Tuning a nanobody against 2-hydroxychromene-2-carboxylate isomerase

The target is 2-hydroxychromene-2-carboxylate isomerase from Myxococcia: MDSATFDFFYDLSSPYSYLASTQLRGISERTGARPRLYPITLGGLRKATGHQIPPPQQLSYMAQDTARWAQKYGVPMQIPKAFPVSTILPLRTVVAAARNGGGERAMQALFRAYWGEGEDISDPALVERVLRDASLDGKRLVAMAAEQDVKDELRKNTDLALARGVFGVPTIFVGERSFWGNDRLEFVESALRQAPLAK

The starting binder is a nanobody (VHH): QLQLVESGGGLVQPGGSLRLSCEASGSFSSINISAWYRQAPGKQRELVAWITLRGSTEYADSVKGRFTISRDNAKNTVYLQMNSLRPEDTAIYYCAALLVEDNKMSFHWGKGTPVTVSS

Co-folded model of the target and the binder:
């Protein structure tokens, strides 16, 4: 019997991706399924699809709504004073970290720094410290973020998301079935409990 | 209490240029996102351009290459330079601001300034 997997497409810039990321371990423990993590750039996704950026009034509502979800999950949530910041650098450090099995640890640390603690994850020195505190080689990972193959891999992840019909994050796939939004995790878990042994 | 006042609108011929200004005044710490919207008669208000506190910019596809958003922090003013204007750019242009204060986001509109592009 093969282990079930699910694909998690995200950008560190998404507060709902942060919220969903805090639930992945629980889902895995209850279902036995393992996540495959796909950092992507939401900006690249929107550029390719022609989708509009959300109006600022929608962003204001999202701050209220994400606070409710964070309270429900029992996780920290802070609106970063520097919001919005570019997440390109930290996303590239996650891509680099994944090459040695550190991708989930890097993702969780950087999500917590940005949305949990309100820190400016566009700052290379901060990213280095956050990754080091997560027992990763922060200095090396930040240096690797400038390498062309790391840049290309993040773009390739974004292209894969587009090819699979992703138009927003977080998006989770269980096999061919897609679930868009932190508010769909209940259905993700149900799908994993019913996943067939072979595709 | 943040107030946003637009200026620089008016009547202009096709192919012409206008520069809109939006001055922010009142009590606030900083503006995280400044934006320009427009609303043509009978249409929904649409985003034209925005600029973040850090200087990153985004534009609607319909204005890209023709419009430029910029800001002058010393004057608390955001500009929209509109070049190569077309009749389709006729609308009321609204300044908008998103602020992050005390772990909350708030959103504010200006009163609008009309722009008419016509022969």
């Amino acid at each position: 019997m093969d282990s079930a997997t699910f694909d998690f497409f995200y950008d560190l810039s998404s507060p709902y991706s942060y919220l969903a990321s805090t639930q992945l371990r629980g889902i895995s423990e209850r279902t036995g399924a393992r996540p495959r993590l796909y950092p992507i750039t939401l900006g690249g996704l929107r550029k390719a699809t022609g989708h509009q950026i959300p109006p600022p009034q929608q962003l204001s509502y999202m701050a209220q709504d994400t606070a409710r979800w964070a309270q429900k999950y029992g996780v920290p949530m802070q609106i970063p004073k520097a919001f919005p910041v570019s997440t390109i650098l930290p996303l590239r450090t996650v891509v680099a970290a994944a090459r040695n099995g550190g991708g989930e640890r890097a993702m969780q640390a950087l999500f917590r720094a940005y949305w949990g603690e309100g820190e400016d994850i566009s700052d290379p020195a901060l990213v280095e410290r956050v990754l080091r505190d997560a027992s990763l080689d922060g200095k090396r990972l930040v240096a690797m973020a400038a390498e062309q193959d790391v840049k290309d891999e993040l773009r390739k992840n974004t292209d894969l998301a587009l090819a699979r019909g992703v138009f927003g994050v977080p998006t989770i796939f269980v096999g061919e079935r897609s679930f868009w939004g932190n508010d769909r995790l209940e259905f993700v878990e149900s799908a994993l409990r019913q996943a067939p042994l072979a595709k | 209490q943040l107030q946003l006042v637009e200026s620089g609108g008016g009547l202009v011929q096709p192919g012409g240029s206008l520069r809109l200004s939006c001055e922010a005044s009142g009590s606030f710490s900083s503006i995280n996102i400044s934006a320009w919207y427009r609303q043509a008669p009978g249409k929904q208000r649409e985003l034209v351009a925005w600029i973040t506190l850090r200087g990153s910019t985004e534009y609607a596809d319909s204005v890209k290459g023709r419009f430029t958003i910029s800001r002058d922090n010393a004057k608390n003013t955001v500009y929209l330079q509109m070049n190569s204007l077309r009749p389709e750019d006729t609308a009321i242009y609204y300044c908008a601001a998103l602020l992050v204060e005390d772990n909350k986001m708030s959103f504010h509109w200006g009163k609008g300034t009309p722009v008419t592009v016509s022969s």

The site includes a helical stretch of the target, Pro56 to Ala67, and loops carrying Ile53 to Pro55, Met77 to Val85, and Asp120. It offers mostly nonpolar side chains and exposed backbone. Both chains are numbered sequentially, without an antibody scheme.

All structures and binding changes here are computed rather than measured, and each outcome reflects how a structure prediction model scores the variant's interface. Each step mutates the best binder so far, the current lead, and is compared with it.

What happens with leucine in place of Val100, a CDR3 residue resting on the target's Ile79 and Phe83? The mutation is predicted to impair binding. Leucine touches Ile79 and Lys81 but not Phe83, suggesting that the longer side chain fits this loop less well.

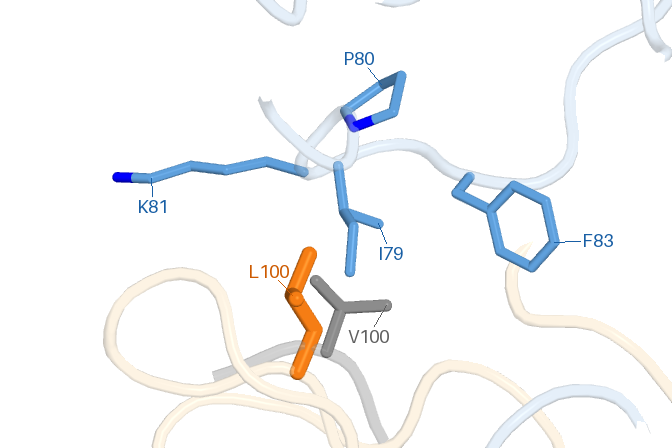
Leucine in place of Val100, with the old side chain gray, the new one orange, and target residues Ile79, Pro80, Lys81 and Phe83 blue. Only one of the repeated predictions is pictured each time, with dashes for its possible hydrogen bonds; the text follows the consensus of the predictions, so the two can differ.

What about glycine in place of Ser30 and arginine in place of Leu53, where neither original steadily touches the target? The score is essentially unchanged, and the starting design stays. Arginine reaches the target's Ala82 and hydrogen-bonds to its Lys81 backbone, so added contacts need not bring a predicted gain.

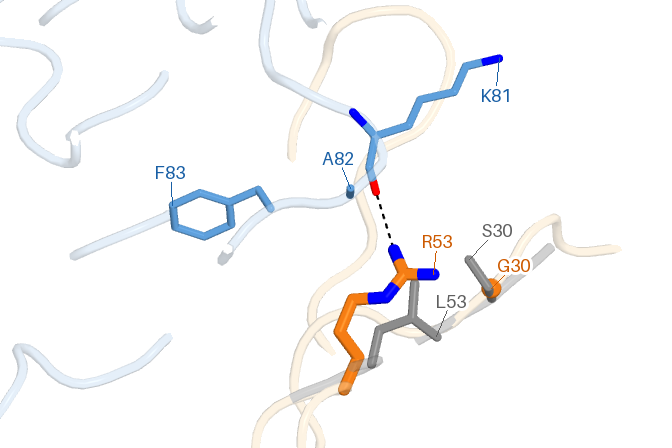
Arginine in place of Leu53 and glycine in place of Ser30, with target Lys81, Ala82 and Phe83.

The binder's Ile33 lies against target Pro84, and its Ser106 grazes target Ser60. How do valine in place of Ile33 and proline in place of Ser106 fare? The pair comes out ahead in the prediction and becomes the current lead. Both contacts persist, and binder Asn103 adds a hydrogen bond to the target's Met77 backbone. Proline may steady CDR3, though either mutation could be responsible.

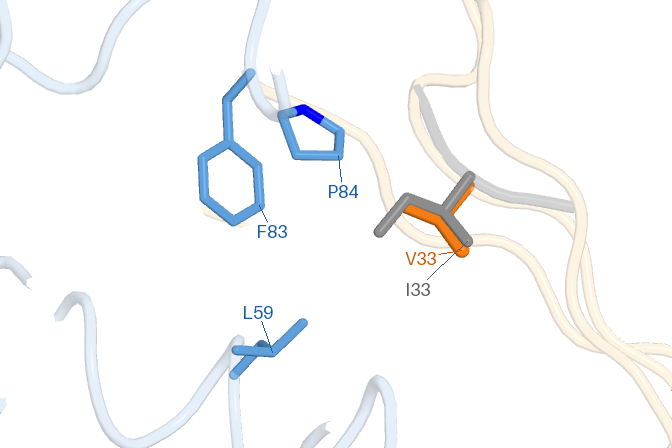
Valine in place of Ile33, with target Leu59, Phe83 and Pro84.

The binder's Arg54 forms a salt bridge with target Asp120 and a hydrogen bond with Ser122, while its Leu98 meets target Pro56 and Leu59. What follows from glutamine in place of Arg54 and threonine in place of Leu98? The variant is far inferior by the score. It cannot be placed reliably on the target, so its contacts are unknown. Losing both a charge pair and nonpolar surface is a plausible cause.

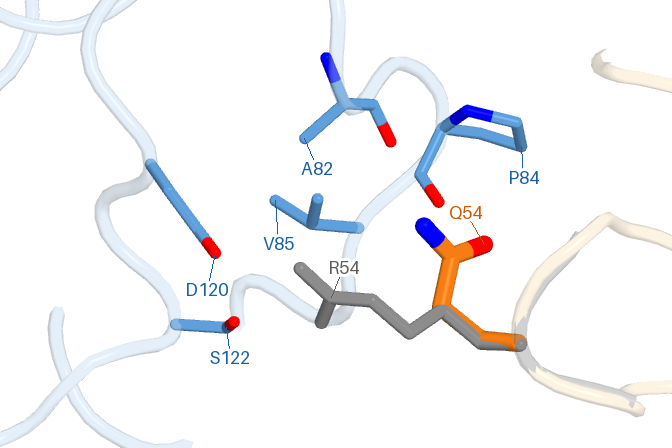
Glutamine in place of Arg54, laid onto the earlier design's pose, with target Pro84, Asp120 and Ser122.

What if phenylalanine stands in place of that same Leu98, and aspartate in place of Asn103, which hydrogen-bonds to the target backbone at Met77 and Ile79? This is computed to be unfavorable. Phenylalanine keeps only target Leu59, and aspartate merely brushes Ala63 and Gln78. Aspartate lacks the amide that donates hydrogen bonds to backbone carbonyls, which may explain part of the loss.

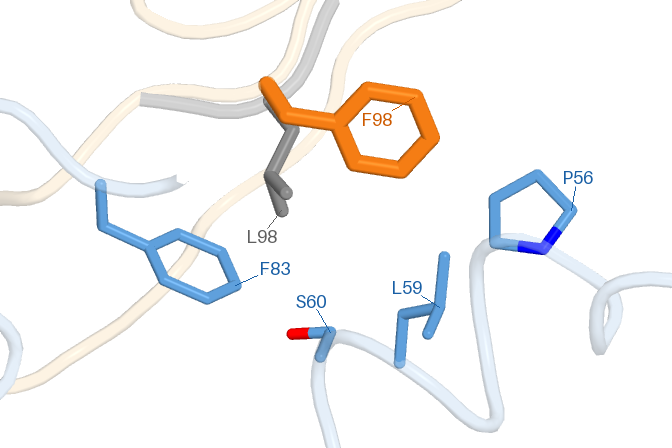
Phenylalanine in place of Leu98, with target Pro56, Leu59, Ser60 and Phe83.

The binder's Trp50 contacts target Ile53 and Leu59, and its Val100 now contacts target Ile79 and Lys81. How does tyrosine in place of each perform? It comes out behind in the prediction. Tyr50 trades Leu59 for Pro56, and Tyr100 adds a hydrogen bond to the Ile79 backbone. However, binder Tyr37 and Leu98 lose their packing against target prolines, perhaps outweighing the new contacts.

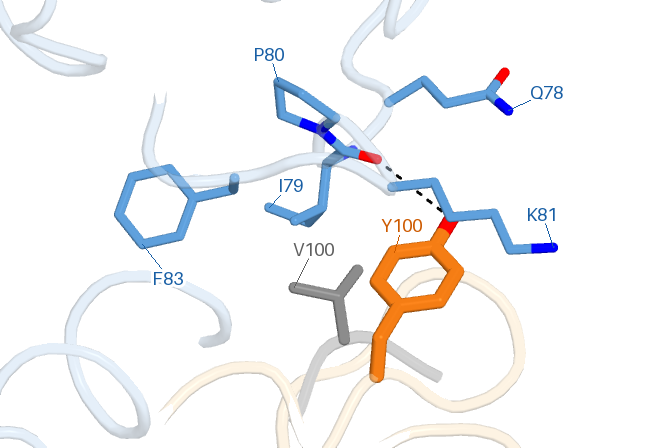
Tyrosine in place of Val100, with target Ile79, Lys81 and Phe83.

What comes of valine in place of Leu98 and proline in place of Val100, the residues covering target Pro56 and Leu59, and Ile79 and Lys81, respectively? The pair is predicted to destabilize the complex. The binder shifts, with Val98 scarcely reaching Pro56 and Pro100 retaining only Ile79. Shorter reach or a constrained backbone could be the cause.

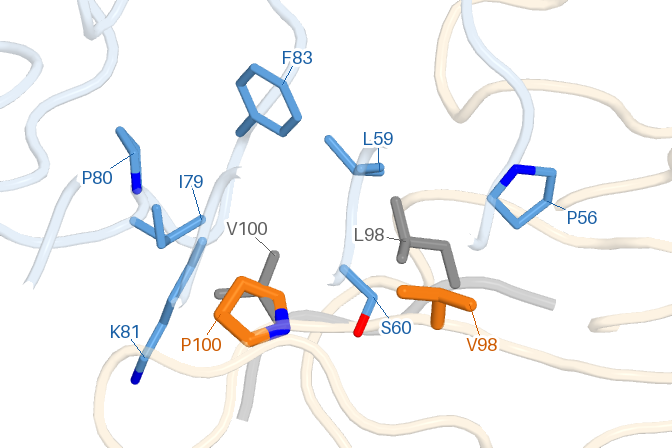
Proline in place of Val100 and valine in place of Leu98, with target Pro56, Leu59, Ile79 and Lys81.

The binder's Ala35 has no lasting target contact, and its Thr52 sits against target Pro84. What do isoleucine in place of Ala35 and asparagine in place of Thr52 do? They are predicted to impair binding greatly. Ile35 reaches target Pro56 and Asn52 keeps Pro84, but binder Tyr37, Trp50 and Leu98 all lose some packing. Added bulk at position 35 may crowd these neighbors.

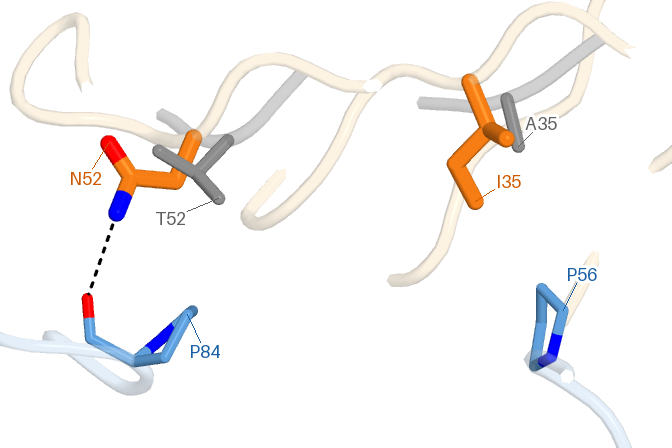
Asparagine in place of Thr52 and isoleucine in place of Ala35, with target Pro56 and Pro84.

The binder's Met105 spans target Leu59, Ser60, Ala63, Ile79 and Phe83, and its backbone hydrogen-bonds to Ser60. How does leucine in place of Met105 compare? It is superior by the score and joins the current lead. Leucine keeps the hydrogen bond but packs only against Ala63. Meanwhile, binder Leu47 takes over target Pro55 and Pro56 from Tyr37, and binder Trp50 bonds to the target's Pro54 backbone. The gain may come from this rearrangement more than from leucine's own contacts.

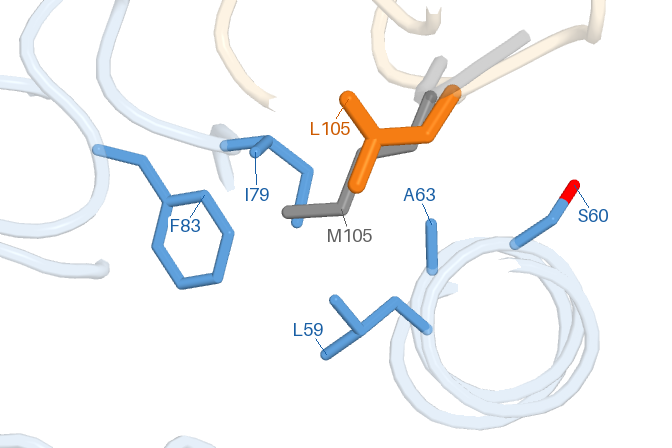
Leucine in place of Met105, with target Leu59, Ser60, Ala63, Ile79 and Phe83.

What about tryptophan in place of Tyr59 and glutamate in place of Pro106, which only skim target Gln52 and Ser60, respectively? The variant is inferior by the score. Neither new residue holds a contact, and the binder moves, undoing the recent gains at its Leu47 and Trp50. Peripheral residues may thus help set the pose.

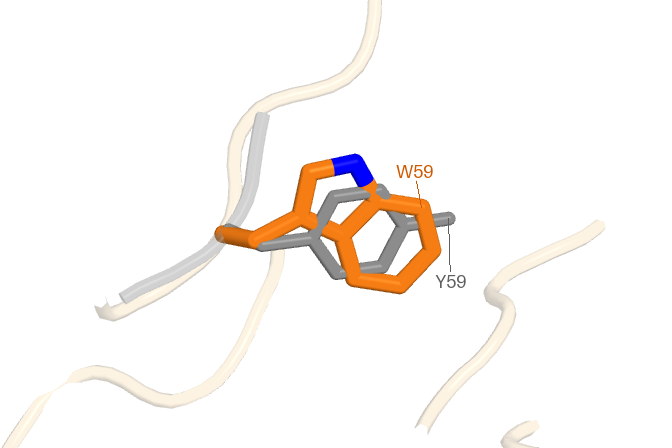
Tryptophan in place of Tyr59, with the old binder laid onto the new pose and no target residue near enough to draw.

The binder's Thr52 still touches target Pro84, and its Lys104 just reaches target Ala63. What results from leucine in place of Thr52 and arginine in place of Lys104? The pair is predicted to improve binding and is carried forward. Leucine bridges the target's Ile53 and Pro84, while arginine lies against its Gln64. Linking nonpolar parts of two loops probably helps, though arginine may share the credit.

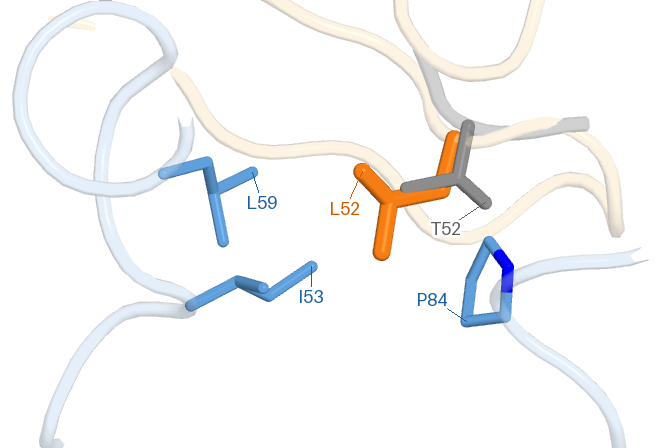
Leucine in place of Thr52, with target Ile53, Leu59 and Pro84.

The binder's Asn32 hydrogen-bonds to the target backbone at Lys81 and Phe83, and its Val100 touches target Ile79. How do arginine in place of Asn32 and isoleucine in place of Val100 fare? They are computed to be unfavorable. Those contacts survive, but binder Leu52 loses target Pro84, and binder Leu105 trades target Leu59 for Ile79. The larger side chains may disturb nearby packing.

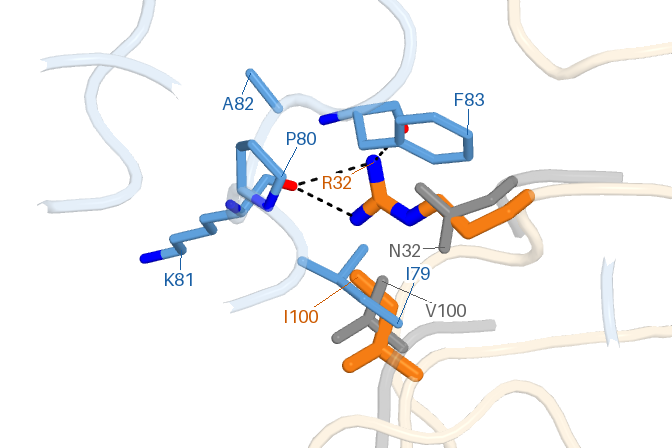
Arginine in place of Asn32 and isoleucine in place of Val100, with target Ile79, Lys81 and Phe83.

The binder's Glu58 lies along target Gln52 and Ile53, bonding to the latter's backbone, and its Leu98 rests on target Pro56. What does tyrosine in place of each do? The variant comes out far behind in the prediction. Tyr58 keeps only the Ile53 packing, Tyr98 adds target Leu59, and binder Leu47 leaves the target prolines. The lost hydrogen bond and the bulky rings are both plausible causes.

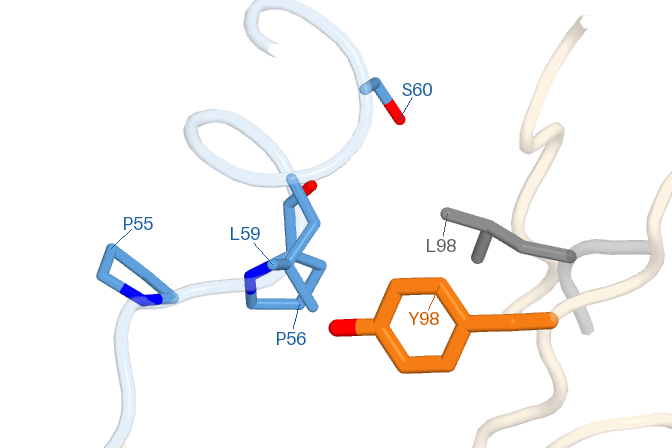
Tyrosine in place of Leu98, with target Pro55, Pro56, Leu59 and Ser60.

What happens with serine in place of Leu52, the bridge between target Ile53 and Pro84, and leucine in place of Pro106, which grazes target Ser60? The pair is predicted to destabilize the complex severely. Serine reaches only Pro84, Leu106 makes no steady contact, and binder Leu47 again leaves the prolines. Breaking the bridge, loosening CDR3, or both could account for this.

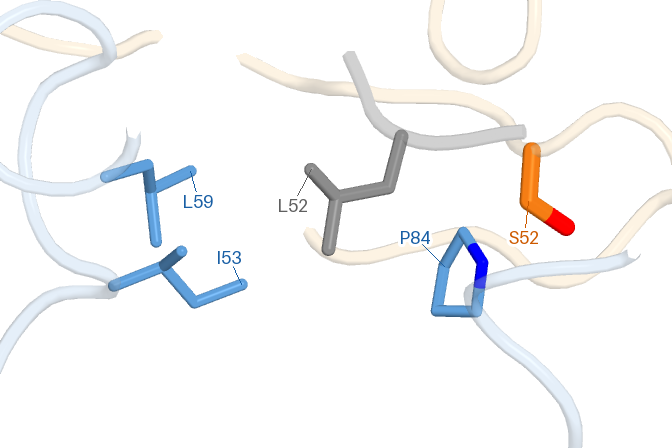
Serine in place of Leu52, with target Ile53, Leu59 and Pro84.

The binder's Leu53 now touches target Ala82, and its Phe107 covers target Pro56, Gln57 and Ser60. What about isoleucine in place of Leu53 and serine in place of Phe107? The result is far inferior by the score. Isoleucine only brushes the target from Ala82 to Pro84. Ser107 bonds to Ser60 through its backbone but packs against Pro56 alone, probably a poor substitute for a broad aromatic ring.

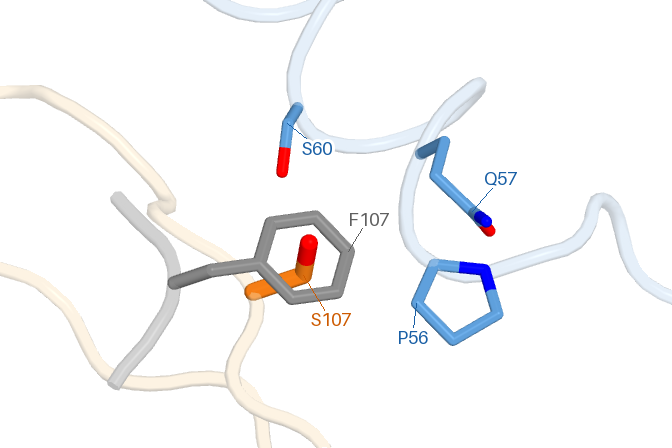
Serine in place of Phe107, with target Pro56, Gln57 and Ser60.

How does the binder respond to methionine in place of Leu52, between target Ile53 and Pro84, and leucine in place of Arg104, beside target Gln64? The change is computed to be highly unfavorable. Methionine adds target Leu59 and Phe83, while Leu104 moves onto Leu59 and Ala63 and makes a backbone hydrogen bond to Ser60. Binder Asn103, however, loses its hold on target Met77, Gln78 and Ile79, which may cost more than the new packing returns.

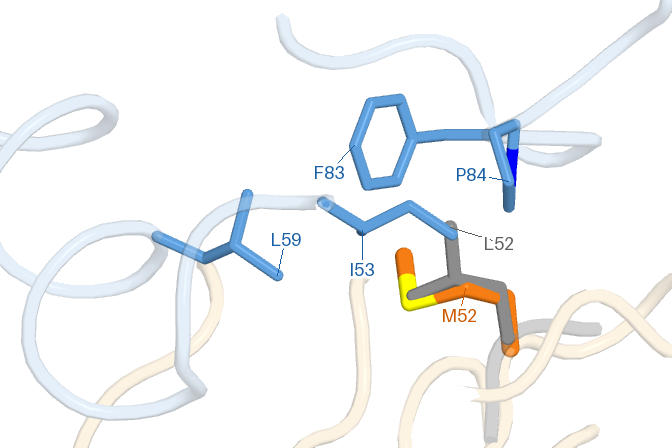
Methionine in place of Leu52, with target Ile53, Leu59, Phe83 and Pro84.

The binder's Leu105 now touches target Leu59 and Ala63 and bonds to Ser60. What if methionine returns in place of Leu105? The prediction is about level, so the current lead stays. Methionine keeps the hydrogen bond and Ala63, exchanging Leu59 for Phe83. Leucine's earlier advantage seems to depend on the surrounding sequence.

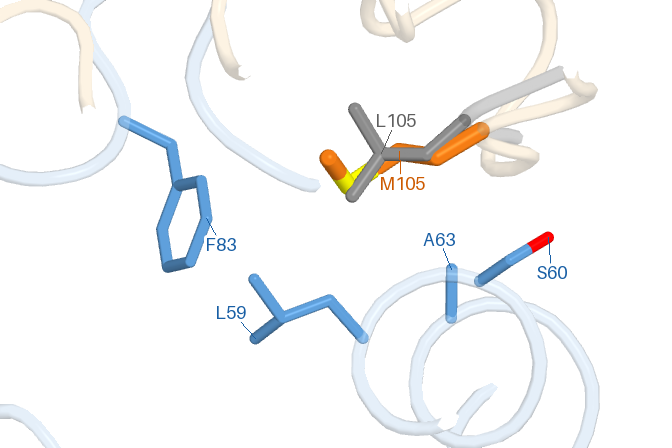
Methionine in place of Leu105, with target Leu59, Ser60, Ala63 and Phe83.

The best design overall carries valine in place of Ile33, leucine in place of Thr52, arginine in place of Lys104, leucine in place of Met105 and proline in place of Ser106. It is far superior to the start by the score, and its interface is predicted with confidence.

Its sequence is: QLQLVESGGGLVQPGGSLRLSCEASGSFSSINVSAWYRQAPGKQRELVAWILLRGSTEYADSVKGRFTISRDNAKNTVYLQMNSLRPEDTAIYYCAALLVEDNRLPFHWGKGTPVTVSS

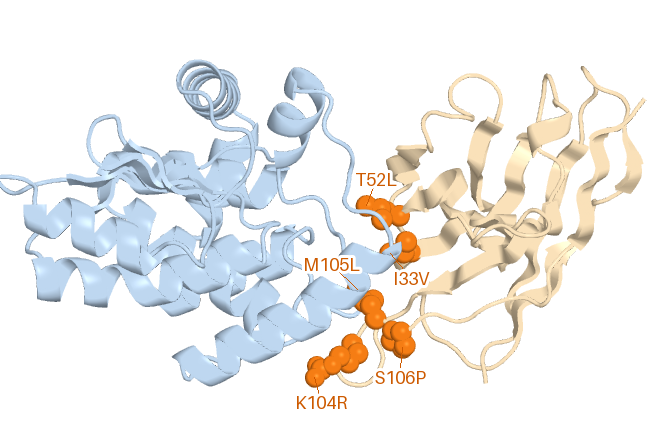
The whole final complex, with the target pale blue, the binder pale orange, and side chains that differ from the start as orange spheres.

For this target, the predictions favor closely fitted nonpolar packing. The binder's Val33, Leu47, Trp50, Leu98 and Phe107 gather around target Pro56, and its Leu52 links target Ile53 to Pro84. Binder position 100 does best with valine against target Ile79, while position 105 accepts leucine or methionine in the final setting.

They also favor polar groups that meet the target's exposed backbone, supplied by the binder's Asn32, Trp50, Glu58 and Asn103, along with its Arg54 opposite target Asp120. The binder's Arg104 and Pro106 belong to favorable pairs, though neither is tested alone.

The predictions argue against larger side chains or proline at binder position 100. They also disfavor variants that replace Leu98, shrink Leu52 or Phe107, add bulk at Ala35, or give up the polar contacts of Arg54, Glu58 or Asn103, although that evidence comes from paired mutations. Extra contacts tend not to help the score when they displace existing ones.